Nanobody recognition of a bacterial nucleotidyltransferase

Target, a bacterial nucleotidyltransferase or one domain of it: MNRRDVLSEIRNLKLPAGEYIVVGGAALAARGIRDTDDIDIVVTQSLFAELERAGWALKIRPNGKPGLHRGRVEAYLDVNCGDFERSTPWLLAHAELVDEIPVIDLETLARFKAGYGREKDVQDLRLIAKHLLMKDAAGEGAA

Starting nanobody: DVQLQASGGGSVQAGGSLRLSCVASQNLSINYLEGWYRQVPGSQRERVALIIGDFTQAAGSVEGRFTISRDNAKNSIYLQMNNLKPEDSAVYYCRASDDDVYWGQGTQVTVSS

The two are predicted to dock like this:
């Protein structure tokens, strides 16, 4: 799934504003950095319950936390599986809009991936770093 | 609040080396995105290197000459600058972020021919 595929699939779900954020590889794909095989979202407890009631399949993650899936889309209550954690309300409040879709910012995504520490996450860190170093650092560094 | 104190700047001849240091008032965890930036008068700051966890990357303009590193025991990040050129002359700023973005006060690097 490229940028167009990811954004189109999320838009077709018609998820309620302020209740979800796109994370993981789909956040990279939404920015045209790399393709992804699936779409990970973090959702509020309210939306999680709504999706389960709507027939999304429950799947217990390896860390024992619940997830929901339908097709290529997976919904989680959080992605706090490594050494870096952020609350779901914090993620929602700091979401960046990519063609009106709420997406995790690249610095926060990099922090999660560094905390996970898997080989695939290190490869994504290289892509994120290249992207951040190519963008105008003044725009990033203006505080 | 995190406070950052930058040091190690100075004057050096072209081809020389300098090591910049940035000391944080709080423990810099492996998960904080840290970086070094530089600014010449009349220009915007540019990112020259970043570090998060064990991962480091330098900008293409300084790749192979500049290396960022961290010492968590000293709450410090460093920029080793080798084979310095006159175009490297700038004020160098360290940056760290958690919930907010924090900047060091800057340290001047001047490279003469």
């Amino acid at each position: 799934m490229n940028r167009r595929d990811v954004l189109s699939e999320i838009r077709n779900l018609k998820l309620p504003a302020g209740e979800y954020i796109v994370v993981g590889g789909a956040a990279l794909a939404a920015r045209g950095i790399r393709d992804t095989d699936d779409i990970d979202i973090v959702v509020t407890q309210s939306l999680f319950a709504e999706l389960e009631r709507a027939g999304w399949a429950l799947k217990i993650r390896p860390n024992g936390k619940p997830g929901l899936h339908r097709g290529r889309v997976e919904a989680y209550l959080d992605v706090n599986c490594g050494d870096f954690e952020r609350s779901t309300p914090w993620l929602l409040a700091h979401a960046e809009l990519v063609d009106e879709i709420p997406v995790i910012d690249l610095e926060t995504l990099a922090r999660f991936k560094a905390g996970y520490g898997r080989e695939k996450d290190v490869q994504d860190l290289r892509l994120i770093a290249k992207h951040l170093l190519m963008k105008d650092a003044a725009g990033e560094g203006a505080a | 609040d995190v406070q950052l104190q930058a040091s190690g700047g100075g004057s050096v001849q072209a081809g020389g080396s300098l090591r910049l240091s940035c000391v944080a008032s709080q423990n810099l965890s492996i998960n904080y995105l840290e970086g070094w930036y530089r600014q010449v008068p009349g220009s915007q700051r540019e990112r020259v290197a970043l570090i998060i966890g064990d991962f480091t990357q330098a900008a293409g303009s300084v790749e192979g000459r500049f290396t960022i590193s961290r010492d968590n025991a000293k709450n410090s990040i460093y920029l080793q600058m080798n084979n310095l050129k006159p175009e490297d002359s700038a004020v160098y700023y360290c940056r760290a972020s958690d919930d907010d973005v924090y900047w060091g006060q800057g340290t001047q690097v001047t490279v003469s021919s």

The site is mostly helical, with loops at its edges. Initially, the binder's CDR2 loop covers a nonpolar patch around target L125, A129, L132 and L133, while CDR3 meets the charged target residues R86, E107 and R111. Numbering runs sequentially along each chain rather than by an antibody scheme. Every structure and binding outcome here is computed, not measured. Each candidate makes its swaps on the working design, the best binder so far.

Candidate 1. The binder with Y to D at position 32 is expected to bind less avidly than the working design, here the starting nanobody. In CDR1, Y32 only grazes target R111, whereas D32 forms a salt bridge with it. The contacts do not explain the decline, though an exposed ion pair may not repay the cost of shedding water. The swap is dropped.

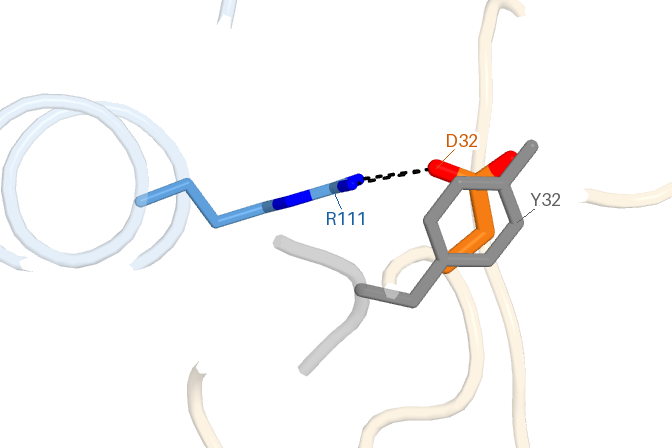
Y to D at position 32 beside target R111, with the old side chain gray, the new one orange and target residues blue. In every panel, a dashed line is a polar contact in that particular model; the discussion ignores those that don't recur across predictions.

Candidate 2. Predicted affinity after G to S at position 53 and S to F at position 97 stands above that of the working design. Position 53, in CDR2, makes no lasting contact in either form. In CDR3, S97 hydrogen-bonds to target R111, while F97 lies against E107 and R111. The pose shifts, and binder R47 loses its salt bridge to target E140. The ring plausibly covers the nonpolar stems of the charged side chains, but neither swap is tested alone. Both are carried forward.

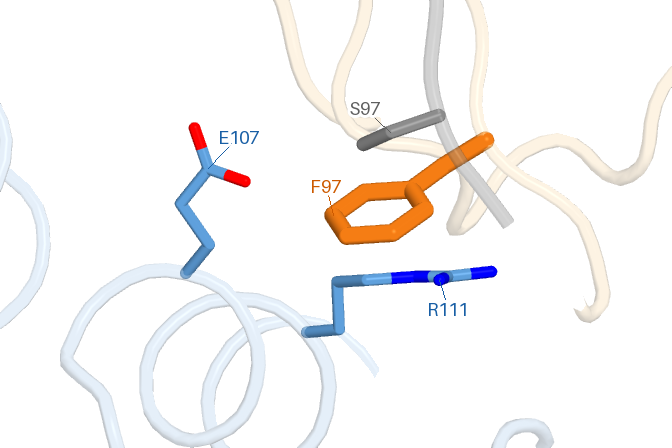
S to F at position 97, with target E107 and R111.

Candidate 3. The variant with F to L at position 55 and A to G at position 58 is predicted to show weaker binding than the working design. In CDR2, F55 rests on target R126 and A129, and L55 on L125 and R126. Position 58 merely brushes target L133 either way. Altered packing or the flexibility of glycine could be responsible, and both swaps are discarded.

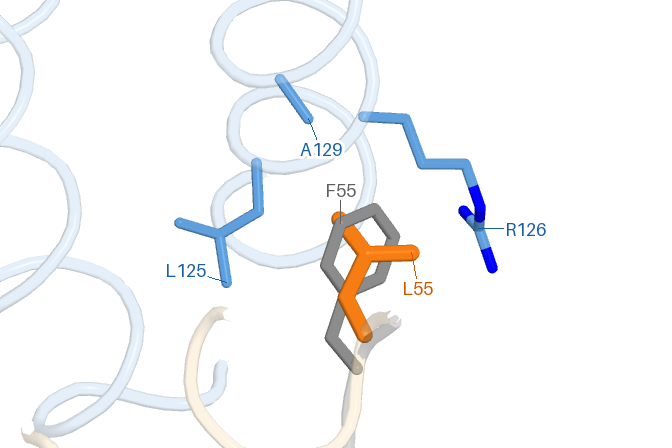
F to L at position 55, with target L125, R126 and A129.

Candidate 4. The binder with N to I at position 31 and L to M at position 50 is expected to bind far less avidly than the working design. Beforehand, N31 in CDR1 has no stable partner, and L50 in CDR2 sits against target L132 and L133. The variant cannot be placed reliably on the target, so there are no new contacts to interpret. Neither swap is kept.

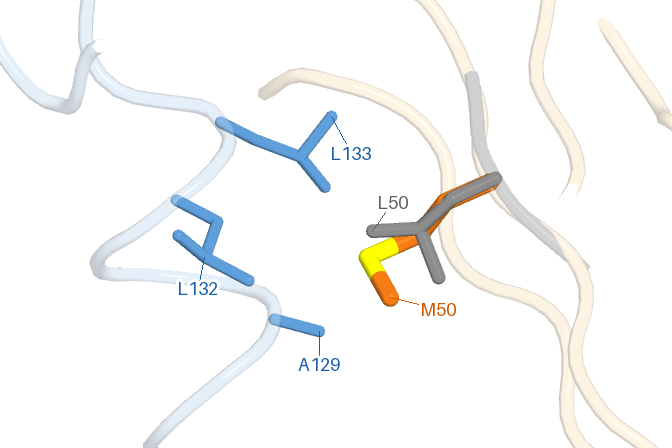
L to M at position 50, with target A129, L132 and L133.

Candidate 5. Predicted affinity after L to R at position 50 and F to Y at position 55 stands far below that of the working design, which remains in place. Again no dependable pose emerges. Arginine would bring a charge to target L132 and L133, and tyrosine a hydroxyl near R126 and A129. Either could be costly to bury.

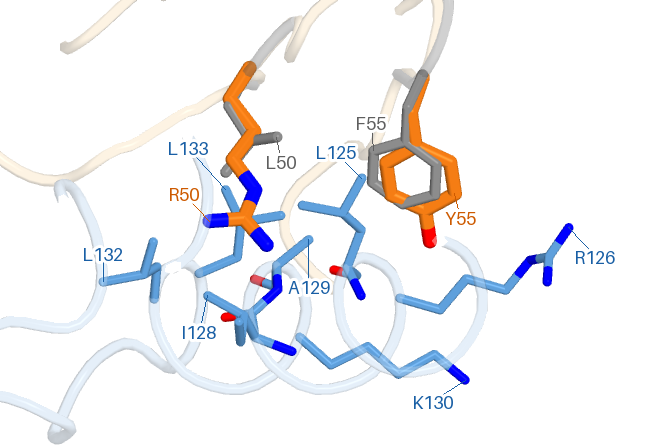
L to R at position 50 and F to Y at position 55, laid onto the earlier design's pose, with target L125, R126, A129, L132 and L133 among the residues drawn.

Candidate 6. The variant with L to T at position 50 and F to Y at position 55 is predicted to show much weaker binding than the working design, and is set aside. Its placement is also uncertain. Threonine is shorter and more polar than leucine and may cover the target's leucines poorly, but the tyrosine shared with candidate 5 is an equally possible cause.

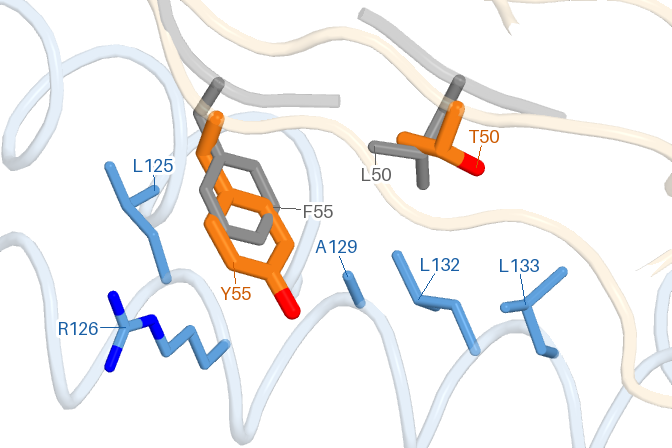
L to T at position 50 and F to Y at position 55, with target L125, R126, A129, L132 and L133.

Candidate 7. The binder with D to R at position 54 and Q to E at position 57 is expected to bind more avidly than the working design. In CDR2, D54 has no regular partner, whereas R54 forms a salt bridge with target E119. Q57 lies on target A129 and L133; E57 keeps A129, meets K130 and pairs with R126. Binder F55 also moves from target A129 to V122. Matching the charges bordering the nonpolar patch probably helps, though each swap's share is unknown. Both enter the working design.

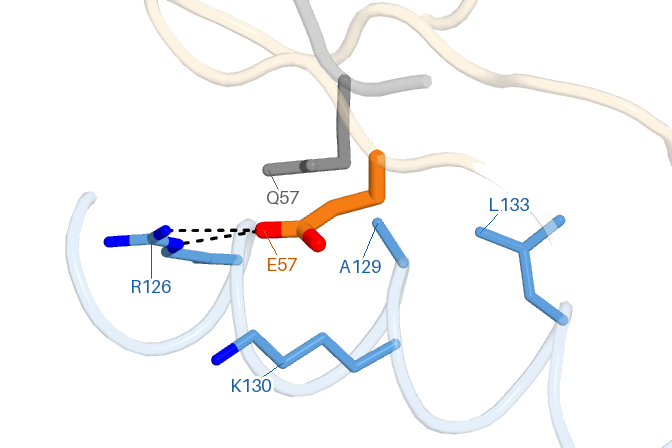
Q to E at position 57, with target R126, A129, K130 and L133.

Candidate 8. Predicted affinity after I to F at position 52 and F to Y at position 55 stands far below that of the working design. In CDR2, I52 touches target L125, and F55 touches V122 and R126. The variant has no trustworthy pose, perhaps because the bulkier side chains crowd the helix. Tyrosine at 55 has now accompanied this result with different partner swaps, making it suspect, and neither change is retained.

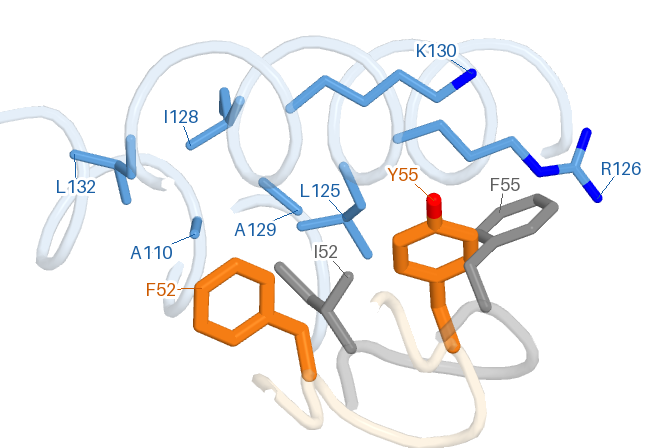
I to F at position 52 and F to Y at position 55, with target A110, L125, R126 and A129 among the residues drawn.

Candidate 9. The variant with L to G at position 33 and D to N at position 98 is predicted to show weaker binding than the working design. L33 in CDR1 leans on target E107, and D98 in CDR3 has a backbone hydrogen bond with R111. Neither replacement holds a contact. Loosening this side of the interface likely accounts for the decline, and both swaps are dropped.

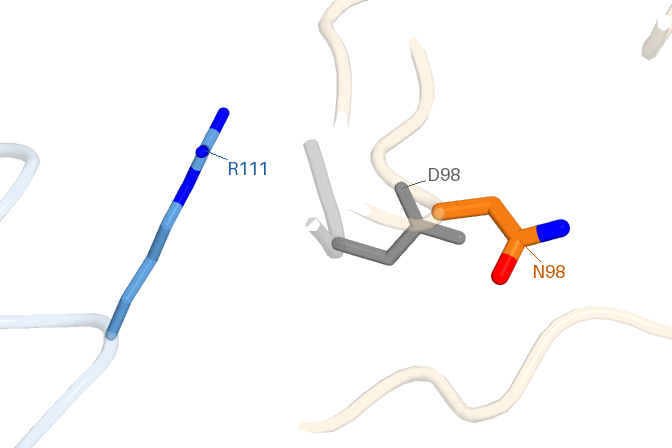
D to N at position 98, with target R111.

Candidate 10. The binder with F to V at position 55 is expected to bind far more avidly than the working design. F55 contacts target V122 and R126, while V55 contacts L125 and R126. Elsewhere, binder N31 gains hydrogen bonds with target D83 and R111, and binder R47 gains one with the backbone of target L132. The compact side chain may let the whole nanobody seat better. Leucine reaches the same residues in candidate 3 without a gain, although it is larger and comes with another swap on an earlier design. V55 is carried forward.

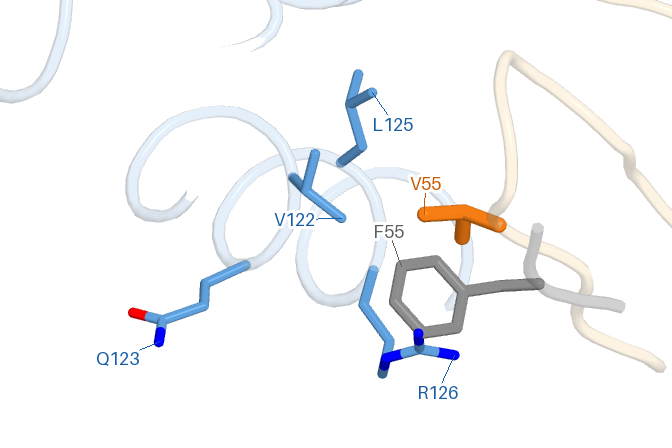
F to V at position 55, with target V122, Q123, L125 and R126.

Candidate 11. Predicted affinity after R to Q at position 95 and D to N at position 98 stands far below that of the working design. In CDR3, R95 forms a salt bridge with target E107, and D98 now forms one with R111, alongside a backbone hydrogen bond with R86. Q95 has no lasting contact, and N98 only skims R111. Binder F97 also loses target E107. The amides apparently cannot replace this pair of charges, and both are discarded.

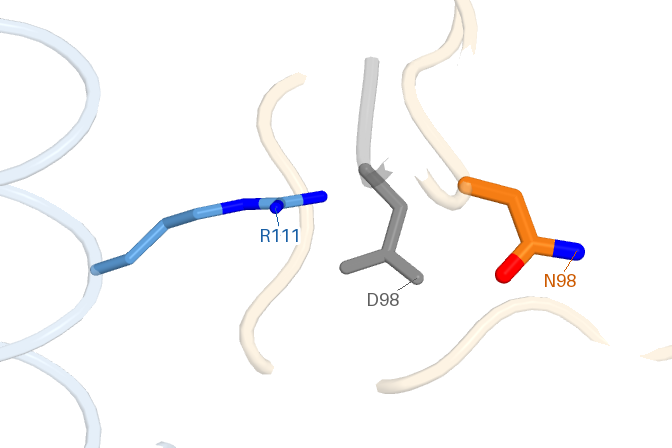
D to N at position 98, with target R111 and the old binder laid onto the new pose.

Candidate 12. The variant with E to R at position 34 and R to D at position 54 is predicted to show binding roughly on par with the working design, which stays. Position 34, in CDR1, makes no steady contact either way. D54 gives up the salt bridge to target E119 and the packing against V122. These contacts therefore seem dispensable, unless R34 compensates indirectly.

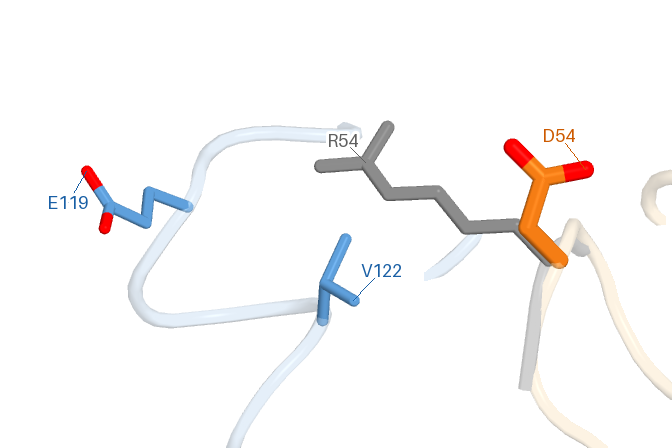
R to D at position 54, with target E119 and V122.

Candidate 13. The binder with E to F at position 57 and D to N at position 98 is expected to bind far less avidly than the working design. F57 keeps target R126, A129 and K130 and adds L133, but cannot form a salt bridge with R126. N98 still hydrogen-bonds to target R86 and R111, without the charge pairing. Binder R54 loses target E119, while binder R47 gains a salt bridge with target D136. The new contacts seemingly do not offset the lost ion pairs, and neither swap is kept.

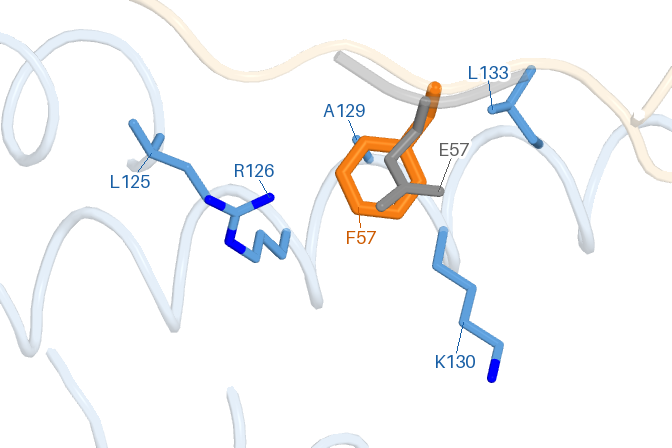
E to F at position 57, with target L125, R126, A129, K130 and L133.

Candidate 14. Predicted affinity after I to G at position 52 and D to L at position 98 stands far below that of the working design, which is retained. I52 nestles against target A110, A114 and L125, where glycine offers no side chain. L98 has a backbone hydrogen bond with target R111, but neither the salt bridge nor the bond to R86. Binder N31 and L33 lose contacts too. An unfilled hollow and a missing charge may both contribute.

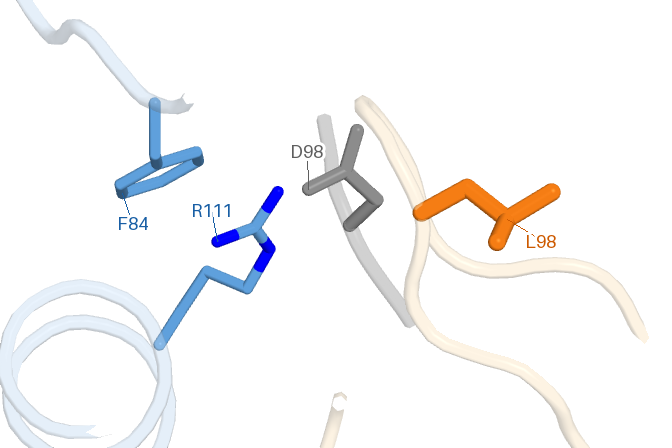
D to L at position 98, with target F84 and R111.

Candidate 15. The variant with L to M at position 50 and F to L at position 97 is predicted to show weaker binding than the working design. Like leucine, M50 contacts target A129, L132 and L133, so methionine need not abolish the pose. F97 covers target E107 and T108, and L97 covers E107 and R111. Hydrogen bonds from binder N31, R47 and D99 to target D83, L132 and R86 disappear, suggesting that side-chain shape influences the wider fit. Both swaps are dropped.

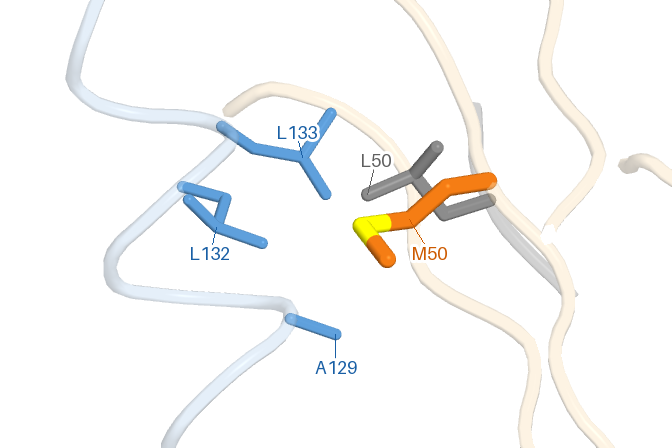
L to M at position 50, with target A129, L132 and L133.

The best design overall is candidate 10, which carries S53, R54, V55, E57 and F97. It has a confidently modelled interface and is predicted to bind far more strongly than the starting nanobody.

Final sequence: DVQLQASGGGSVQAGGSLRLSCVASQNLSINYLEGWYRQVPGSQRERVALIISRVTEAAGSVEGRFTISRDNAKNSIYLQMNNLKPEDSAVYYCRAFDDDVYWGQGTQVTVSS

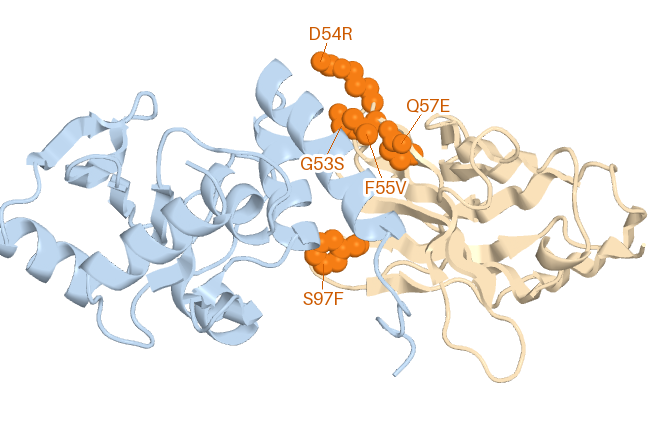
The final complex, with the target pale blue, the binder pale orange and side chains that differ from the start as orange spheres.

For this target, the predictions favor a close nonpolar fit bordered by complementary charges. Binder L50 and I52 cover the patch formed by target A110, A114, L125, A129, L132 and L133. Position 55 does best with a compact valine, the only gain traced to a single swap. Around them, the favored design has acidic side chains at 57 and 98 facing target R126 and R111, and a basic one at 95 facing E107, with L33 and aromatic F97 alongside. Binder N31 and R47 add polar contacts, while the charge at 54 appears optional.

The predictions argue against tyrosine at 55, polar or charged residues at 50, a ring at 52, glycine at 33 or 52, and removing the charges at 57, 95 or 98, although all of this evidence comes from paired swaps. Aspartate at 32 is disfavored on its own, showing that an added salt bridge need not improve predicted binding.